The target was a bacterial dUTP diphosphatase.

Target sequence: MNDPIRITVEEPWLVPARQYPGDAGADLKAKEIAFIEPGECEVVGTGVAIAIPYGYAGLVFPRSGLATKEGLRLANCVGVIDHQYRDEIKVPLYNDSGQTRAVSRGERVAQLVILPIELPEFPVVDSLPPTDRGKGGFGSTGV

Starting sequence of the 80-residue minibinder: GPPTRAERQGMTPAQRNAAYKAELTALHAEYKAKDDAAVERYHNSPLSLRDALAQFGRDLDRISAGLERDVNKILRKYSE

In silico complex, binder last:
Amino acid sequence: MNDPIRITVEEPWLVPARQYPGDAGADLKAKEIAFIEPGECEVVGTGVAIAIPYGYAGLVFPRSGLATKEGLRLANCVGVIDHQYRDEIKVPLYNDSGQTRAVSRGERVAQLVILPIELPEFPVVDSLPPTDRGKGGFGSTGV
Amino acid sequence: GPPTRAERQGMTPAQRNAAYKAELTALHAEYKAKDDAAVERYHNSPLSLRDALAQFGRDLDRISAGLERDVNKILRKYSE
Repeated sequence: MNDPIRITVEEPWLVPARQYPGDAGADLKAKEIAFIEPGECEVVGTGVAIAIPYGYAGLVFPRSGLATKEGLRLANCVGVIDHQYRDEIKVPLYNDSGQTRAVSRGERVAQLVILPIELPEFPVVDSLPPTDRGKGGFGSTGV
Repeated sequence: GPPTRAERQGMTPAQRNAAYKAELTALHAEYKAKDDAAVERYHNSPLSLRDALAQFGRDLDRISAGLERDVNKILRKYSE
């Protein structure tokens, strides 16, 4: 369950870290400076690649401080890192403020959370089984 | 050099935008050089790994603060 997950990093200072023990998210950092104009999106590299084990996903969430203080948010809302993805994790930052924003090298720009996932098939049916919330269809009195 | 206030006041809107973009481009190059120098100091550090990483963190914090200040300075200059 807490087995280590292998990563590569371009530099040691880019290693994702949890700020406090037990935090769900490990910080992802910008590997290079970026300027983001109002209403534009810049894809920021983290210098990290990760080997997500089968049955898990890496989720790339925004940091609250970037959104509330800078007006920078993730263009894709949440990034999904699949089991087979081995390329650099990249963070698409959208500038929803009225001013140019700069992202410094080493600045924490997102957080990575590892979660188990279900991988069901999705058989298509003609109708769904009824539930109690769909009352009146179960041969009941309808009240 | 960057244009003076008098020079900016004599610019068309298109000229002002071009000057603004030129200043941001120059600022980007300046801070990339500062960042690269900090990385080089880290790689060549005689300190322990722990202490080298701590010093590198302090260097990046200082550079980041300067960058924020200098970006805001350009923004204020071109909103006059």

Every structure and binding outcome here came from computational prediction, not measurement.

The first candidate carried P3V, in a binder loop where the proline had no steady contact with the target. Predicted binding held about level, and the starting sequence remained the working design. The valine did not engage the target either. Elsewhere, binder L27 lost its packing with target F35, and binder Y42 with target W13, at no evident cost.

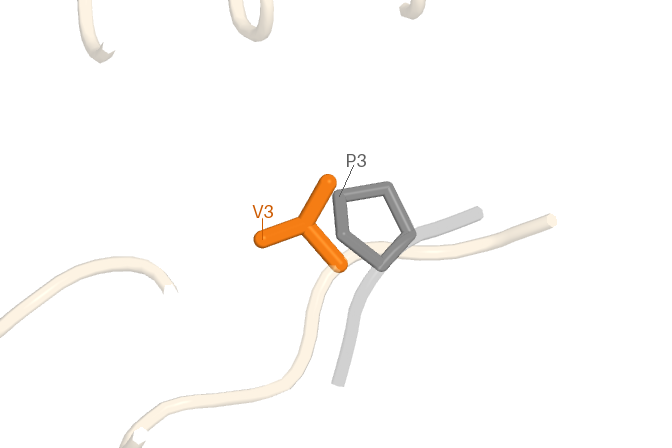
P3V is shown with the old side chain in gray and the new in orange; target residues, blue in close-ups, are too distant to be drawn here. In every panel, a dashed line is a polar contact in that particular model; only those that persist from model to model count as bonds in the text.

S64L, in helix 3, replaced a serine that hydrogen-bonded to target S104. With this mutation, modelled binding appeared greatly diminished, and the serine stayed. The binder could no longer be placed on the target with confidence. Leucine both removes a hydroxyl and adds bulk, and this candidate alone could not say which mattered.

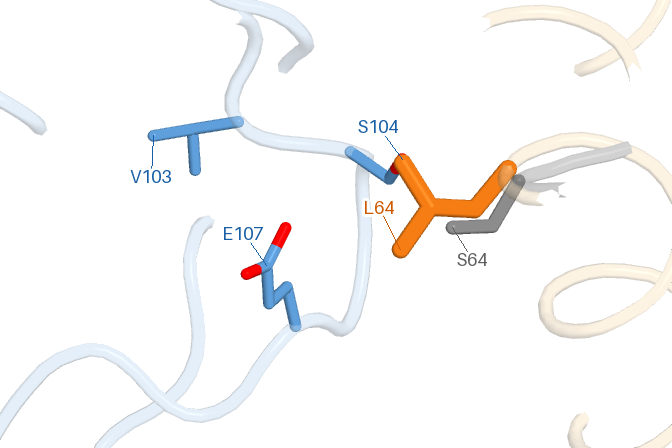
S64L is laid onto the earlier design's pose, beside target V103, S104 and E107.

V71L changed a helix 3 valine that rested against target F35. The predicted consequence was a gain in binding, and the mutation entered the working design. The leucine lay against target T100 and R101 instead. Its longer side chain probably reached a surface that valine was too short to cover.

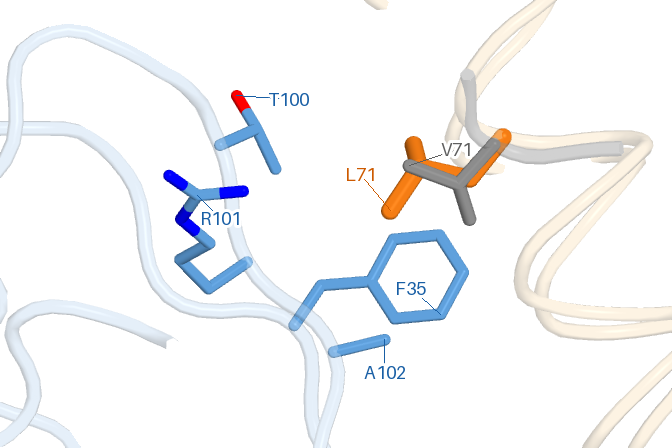
V71L is shown with target F35, T100, R101 and A102.

Further along helix 3, L75N replaced a leucine in contact with target Q99. Introducing it raised the predicted affinity, and it was carried forward with V71L. The asparagine stayed against Q99 and added a hydrogen bond to the backbone of target T100, a residue that binder L24 now also touched. An amide plausibly suited this polar loop better than a hydrocarbon did.

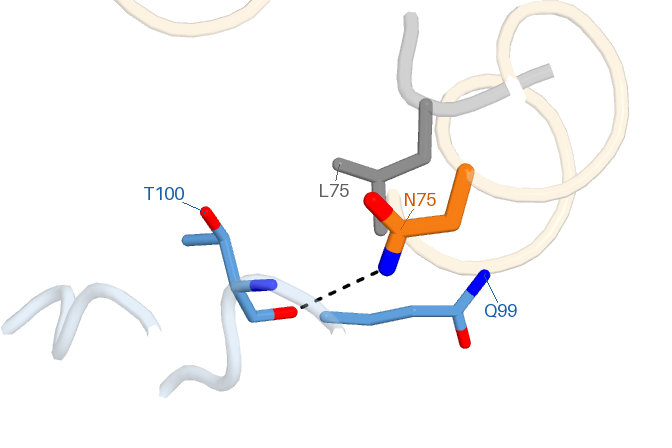
L75N is shown beside target Q99 and T100.

L53I altered a helix 3 leucine that lay against target P12 and W13. Computed binding stayed about the same, and the working design kept its leucine. Isoleucine, which branches closer to the backbone, retained P12 but not W13, suggesting some latitude in how this hydrophobic patch was covered.

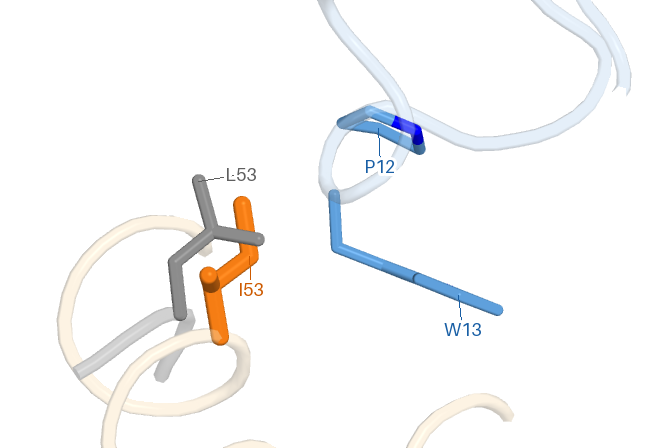
L53I is shown with target P12 and W13.

L67Q changed a helix 3 leucine nestled among target I33, F35 and A102. In its presence, predicted binding was far weaker, and the candidate was set aside. No reliable bound arrangement emerged, so there were no new contacts to interpret. A likely difficulty was burying a polar amide among nonpolar side chains that could not replace its hydrogen bonds to water.

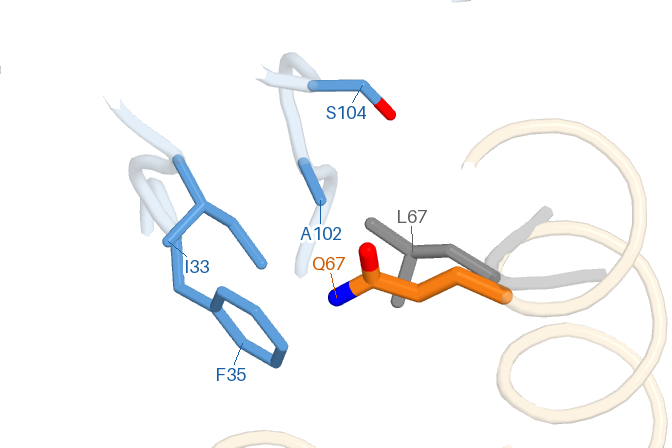
L67Q is laid onto the earlier design's pose, with target I33, F35, A102 and S104.

In helix 2, K21Y replaced a lysine that formed a salt bridge with target E37. This made little difference to modelled binding, and the lysine was retained. The tyrosine ring leaned against E37. Either that packing made up for the charge pair, or the salt bridge had contributed little, as is common for those exposed to water.

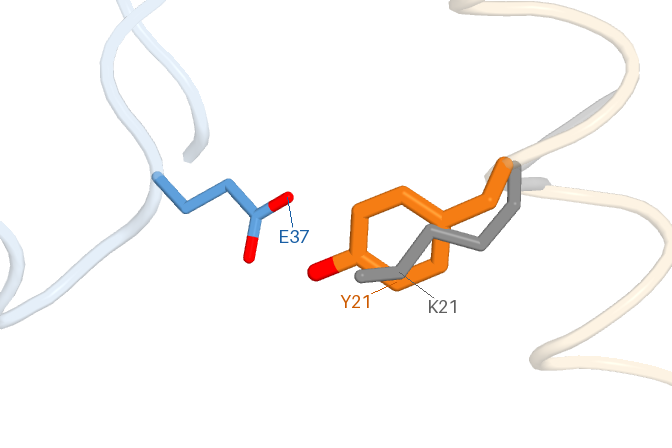
K21Y is shown next to target E37.

The next candidate combined L27W and G57D. Binder L27, in helix 2, touched target F35, while binder G57, in helix 3, had no steady partner on the target. Introducing the pair raised the computed affinity, and both joined V71L and L75N in the working design.

The tryptophan spread across target F35, T100 and A102, whereas the aspartate made no lasting contact. Binder D35 also gained packing with target I33, binder F56 with target R105, and binder L67 with target S104. Meanwhile binder Y20, K21 and H28 lost their respective contacts with target T100, E37 and I33. The broad indole ring offered a plausible explanation, but replacing glycine can also steady a helix, and neither mutation was tested alone.

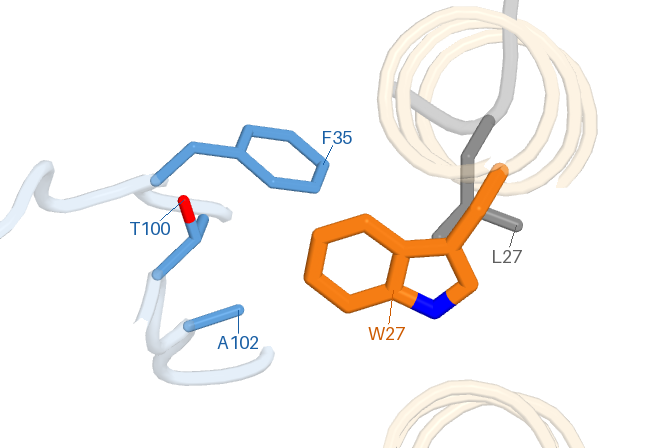
L27W is shown with target F35, T100 and A102.

L53I and S64G were then tried together, replacing the leucine against target P12 and W13 and the serine bonded to target S104. Predicted binding held, and neither was adopted. Isoleucine kept both partners this time, glycine only grazed S104, and binder H43 lost its hydrogen bond to target E11. Since the serine's hydroxyl seemed dispensable here, bulk became the likelier explanation for the S64L result.

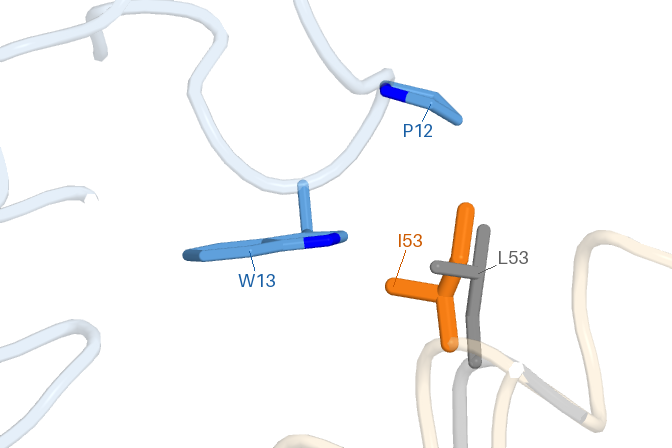
The L53I mutation of this pair is shown beside target P12 and W13.

F56L removed a helix 3 aromatic ring that contacted target W13 and R105. With leucine there, modelled binding appeared diminished, so the phenylalanine stayed. The leucine reached only W13. Binder W27 also lost target T100, and binder L67 lost target A102 and S104. Although binder Y20 and K21 recovered their earlier contacts, binder K32 came near the similarly charged target R105. The larger ring may have helped seat the binder across the whole site.

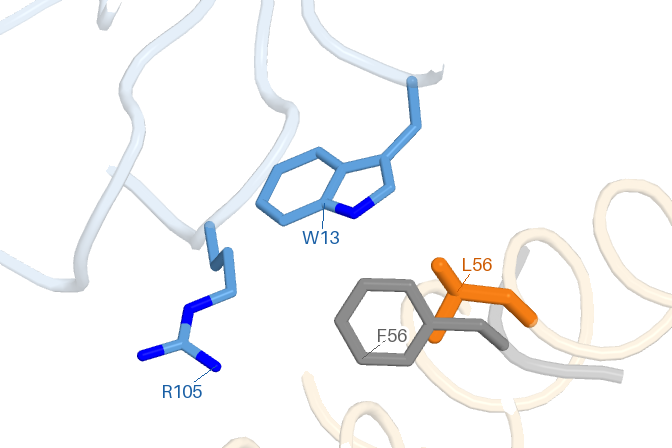
F56L is shown with target W13 and R105.

Y31R changed a helix 2 tyrosine that only brushed target I33 and F35. The predicted result was a large loss of binding, and the mutation was dropped. The complex had no dependable predicted arrangement, and the tyrosine's light contacts did not explain so large an effect. Perhaps a charge was unwelcome beside the hydrophobic patch, or the ring supported the binder's own fold.

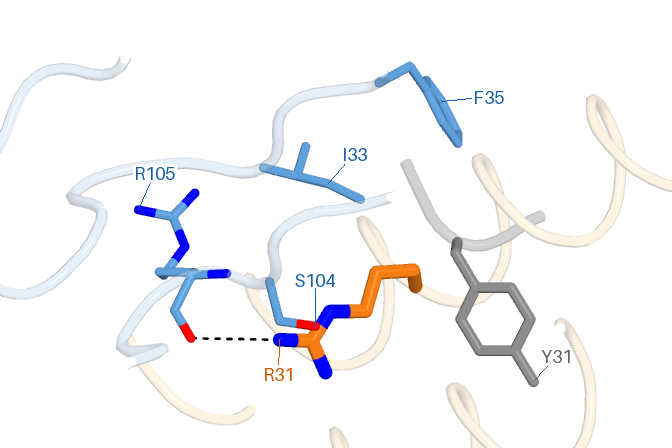
Y31R is shown with target I33, F35, S104 and R105.

L53I was tried alone on the updated working design, where the leucine still met target P12 and W13. It left the expected affinity about where it was and was not kept. The isoleucine touched P12 without W13, and binder L49 also came against P12. Either aliphatic side chain seemed adequate at this position.

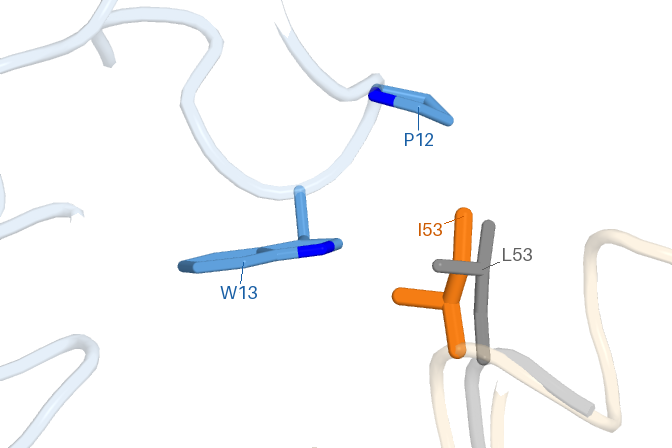
L53I is drawn alongside target P12 and W13.

V39Q and L67T came as a pair. Binder V39, in helix 2, lay against target R105, and binder L67 against target I33, A102 and S104. Predicted binding worsened, and the working design was unchanged. The glutamine kept the packing with R105 and added a hydrogen bond to it, while the shorter threonine scarcely reached I33 and A102. Lost hydrophobic contact was a reasonable suspect, though the effects of the two mutations could not be separated.

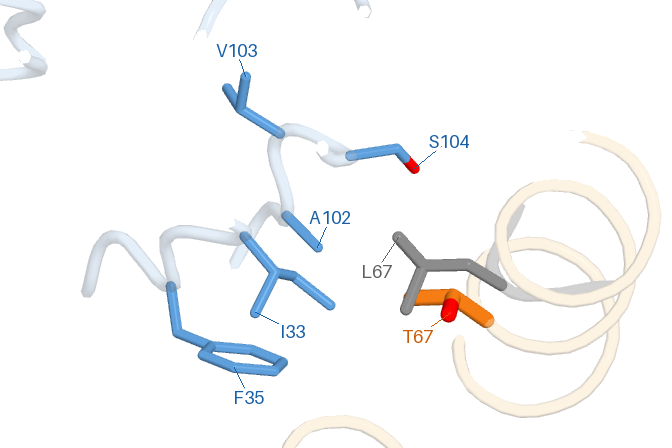
L67T is shown with target I33, F35, A102, V103 and S104.

Y42W and H43R changed neighbours in helix 2, a tyrosine resting on target W13 and a histidine hydrogen-bonded to target E11. In their presence, computed binding appeared essentially unaffected, and neither was carried forward. The tryptophan covered target P12 and W13 and formed its own hydrogen bond to E11, while the arginine found no steady partner. A gain at one position may have offset a loss at the other.

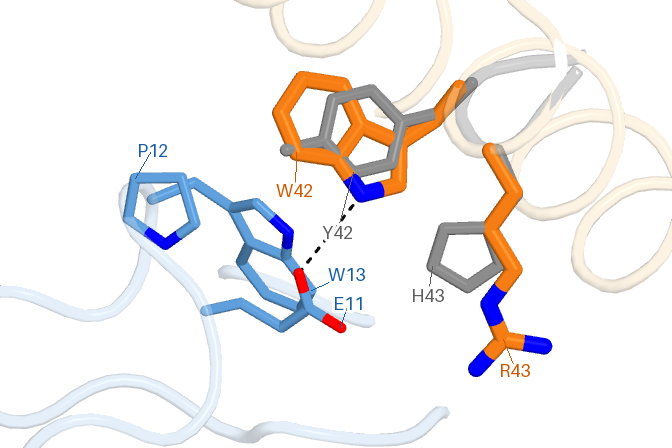
Y42W and H43R are shown with target E11, P12 and W13.

S64G, now on its own, removed the side chain that hydrogen-bonded to target S104. It made no clear difference to predicted binding, and the serine remained. Glycine made only glancing contact with S104, and binder N75 lost a hydrogen bond to target Q99. Read alongside S64L, this suggested that small size mattered more at binder position 64 than the hydroxyl did.

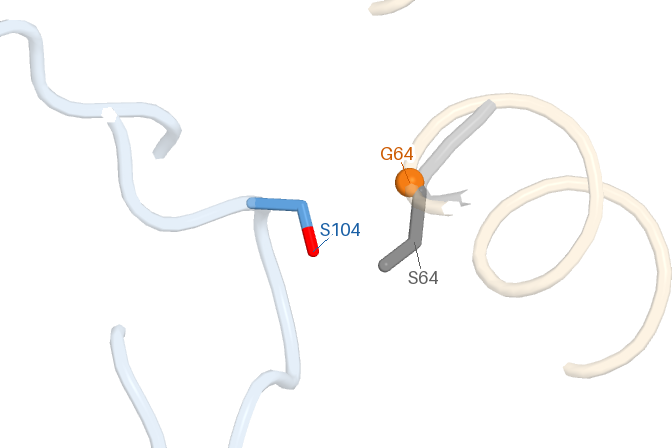
S64G is shown beside target S104.

N75Y replaced the asparagine, which in the working design both touched and hydrogen-bonded to target Q99. Introducing tyrosine kept the modelled affinity about level, so the asparagine stayed. The ring lay against Q99, and the new residue hydrogen-bonded to the backbone of target T100. Asparagine and tyrosine can each combine packing with a side-chain hydrogen bond, which may be what the original leucine lacked.

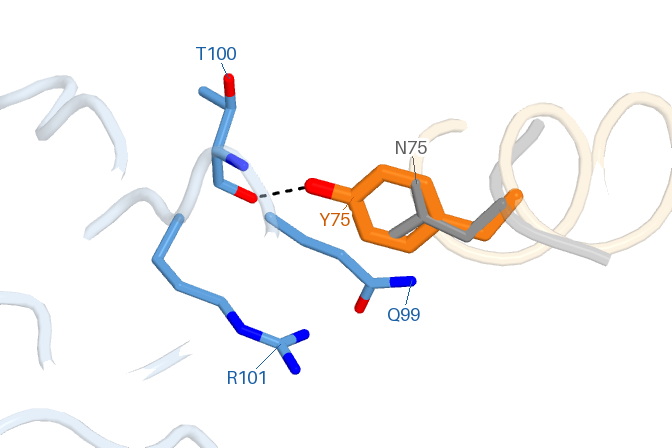
N75Y is shown with target Q99, T100 and R101.

L67R put arginine in place of the leucine contacting target I33, A102 and S104. Predicted binding worsened sharply, and the leucine was retained. The arginine still met I33 and A102 and hydrogen-bonded to S104. Salt bridges formed from binder K21 to target E37 and from binder D36 to target R105, but binder F56 lost R105 and binder N75 lost its bond to target Q99. The cost of partly burying a charge probably outweighed the added polar contacts.

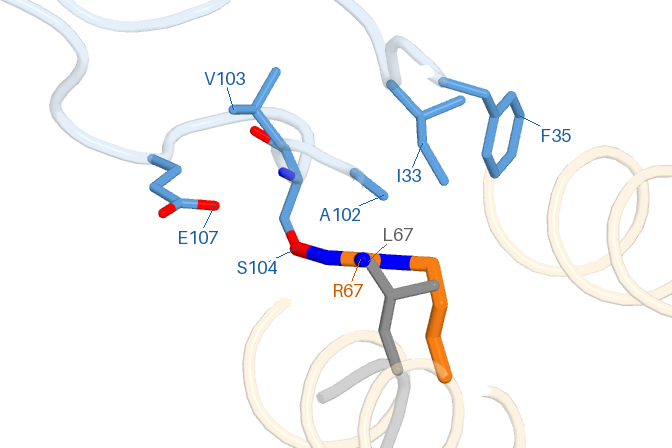
L67R is shown with target I33, F35, A102, V103, S104 and E107.

L67F exchanged the same leucine, against target I33, A102 and S104, for an aromatic residue. With it, computed binding appeared much diminished, and it was not adopted. Phenylalanine kept those partners, but binder W27 lost target T100 and binder F56 lost target R105. Binder N75 traded its hydrogen bond to target Q99 for one to the T100 backbone. Hydrophobicity alone seemed insufficient, and the wide ring may have nudged neighbouring contacts out of place.

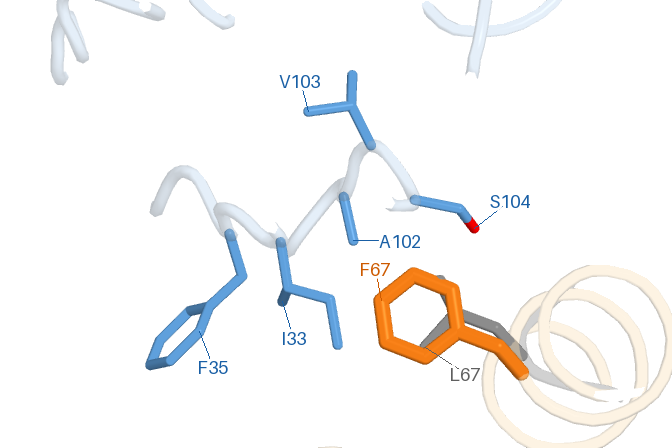
L67F is shown with target I33, F35, A102, V103 and S104.

Y42E replaced the helix 2 tyrosine that lay against target W13. Its predicted consequence was a large loss of binding, and the tyrosine stayed. The glutamate sat near the negative charge of target E11, binder H43 lost its hydrogen bond to E11, and binder F56 lost contact with target R105. Repulsion and the missing aromatic packing probably both contributed, consistent with tryptophan having been tolerated here in the paired candidate.

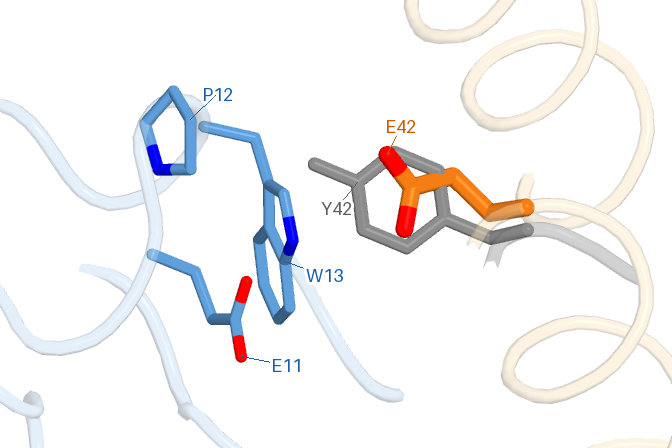
Y42E is shown with target E11, P12 and W13.

The best design overall carried L27W, G57D, V71L and L75N. It was predicted to bind far better than the starting design, and its interface was modelled with confidence.

Final sequence: GPPTRAERQGMTPAQRNAAYKAELTAWHAEYKAKDDAAVERYHNSPLSLRDALAQFDRDLDRISAGLERDLNKINRKYSE

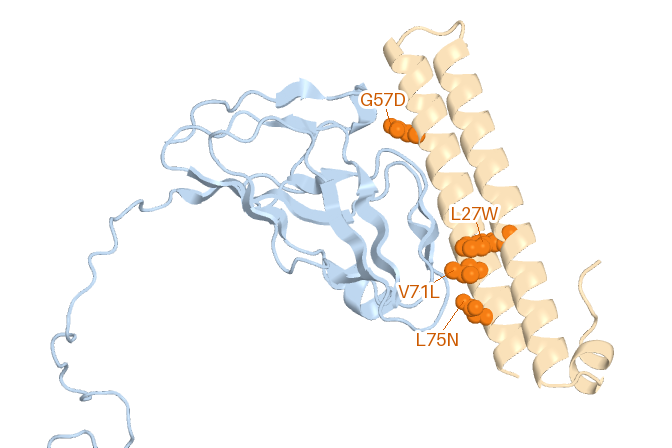
The whole final complex is shown with the target in pale blue, the binder in pale orange and the side chains that differ from the start as orange spheres.

Against this target, the predictions favored well-fitted hydrophobic packing from helices 2 and 3. At the patch formed by target I33, F35 and A102, they preferred leucine at binder position 67 to every alternative tried. Binder W27 and H28 covered F35, although the tryptophan's benefit was seen only together with G57D. Along the target loop from Q99 to R101, they favored leucine over valine at binder position 71, and a side chain able to both pack and hydrogen-bond, asparagine or tyrosine, at 75.

Around target P12 and W13, the predictions favored an aromatic residue at binder position 42, leucine or isoleucine at 53, and phenylalanine at 56, which also reached target R105. That arginine was further surrounded by binder V39 and L60 and a salt bridge from binder D35, contacts whose individual worth was not tested. Facing target S104, binder position 64 did best with a small residue, serine or glycine.

The changes to avoid in the binder, by these predictions, were bulk at 64, a polar, charged or aromatic replacement at 67, leucine for the ring at 56, arginine for the tyrosine at 31, and a negative charge at 42 beside target E11.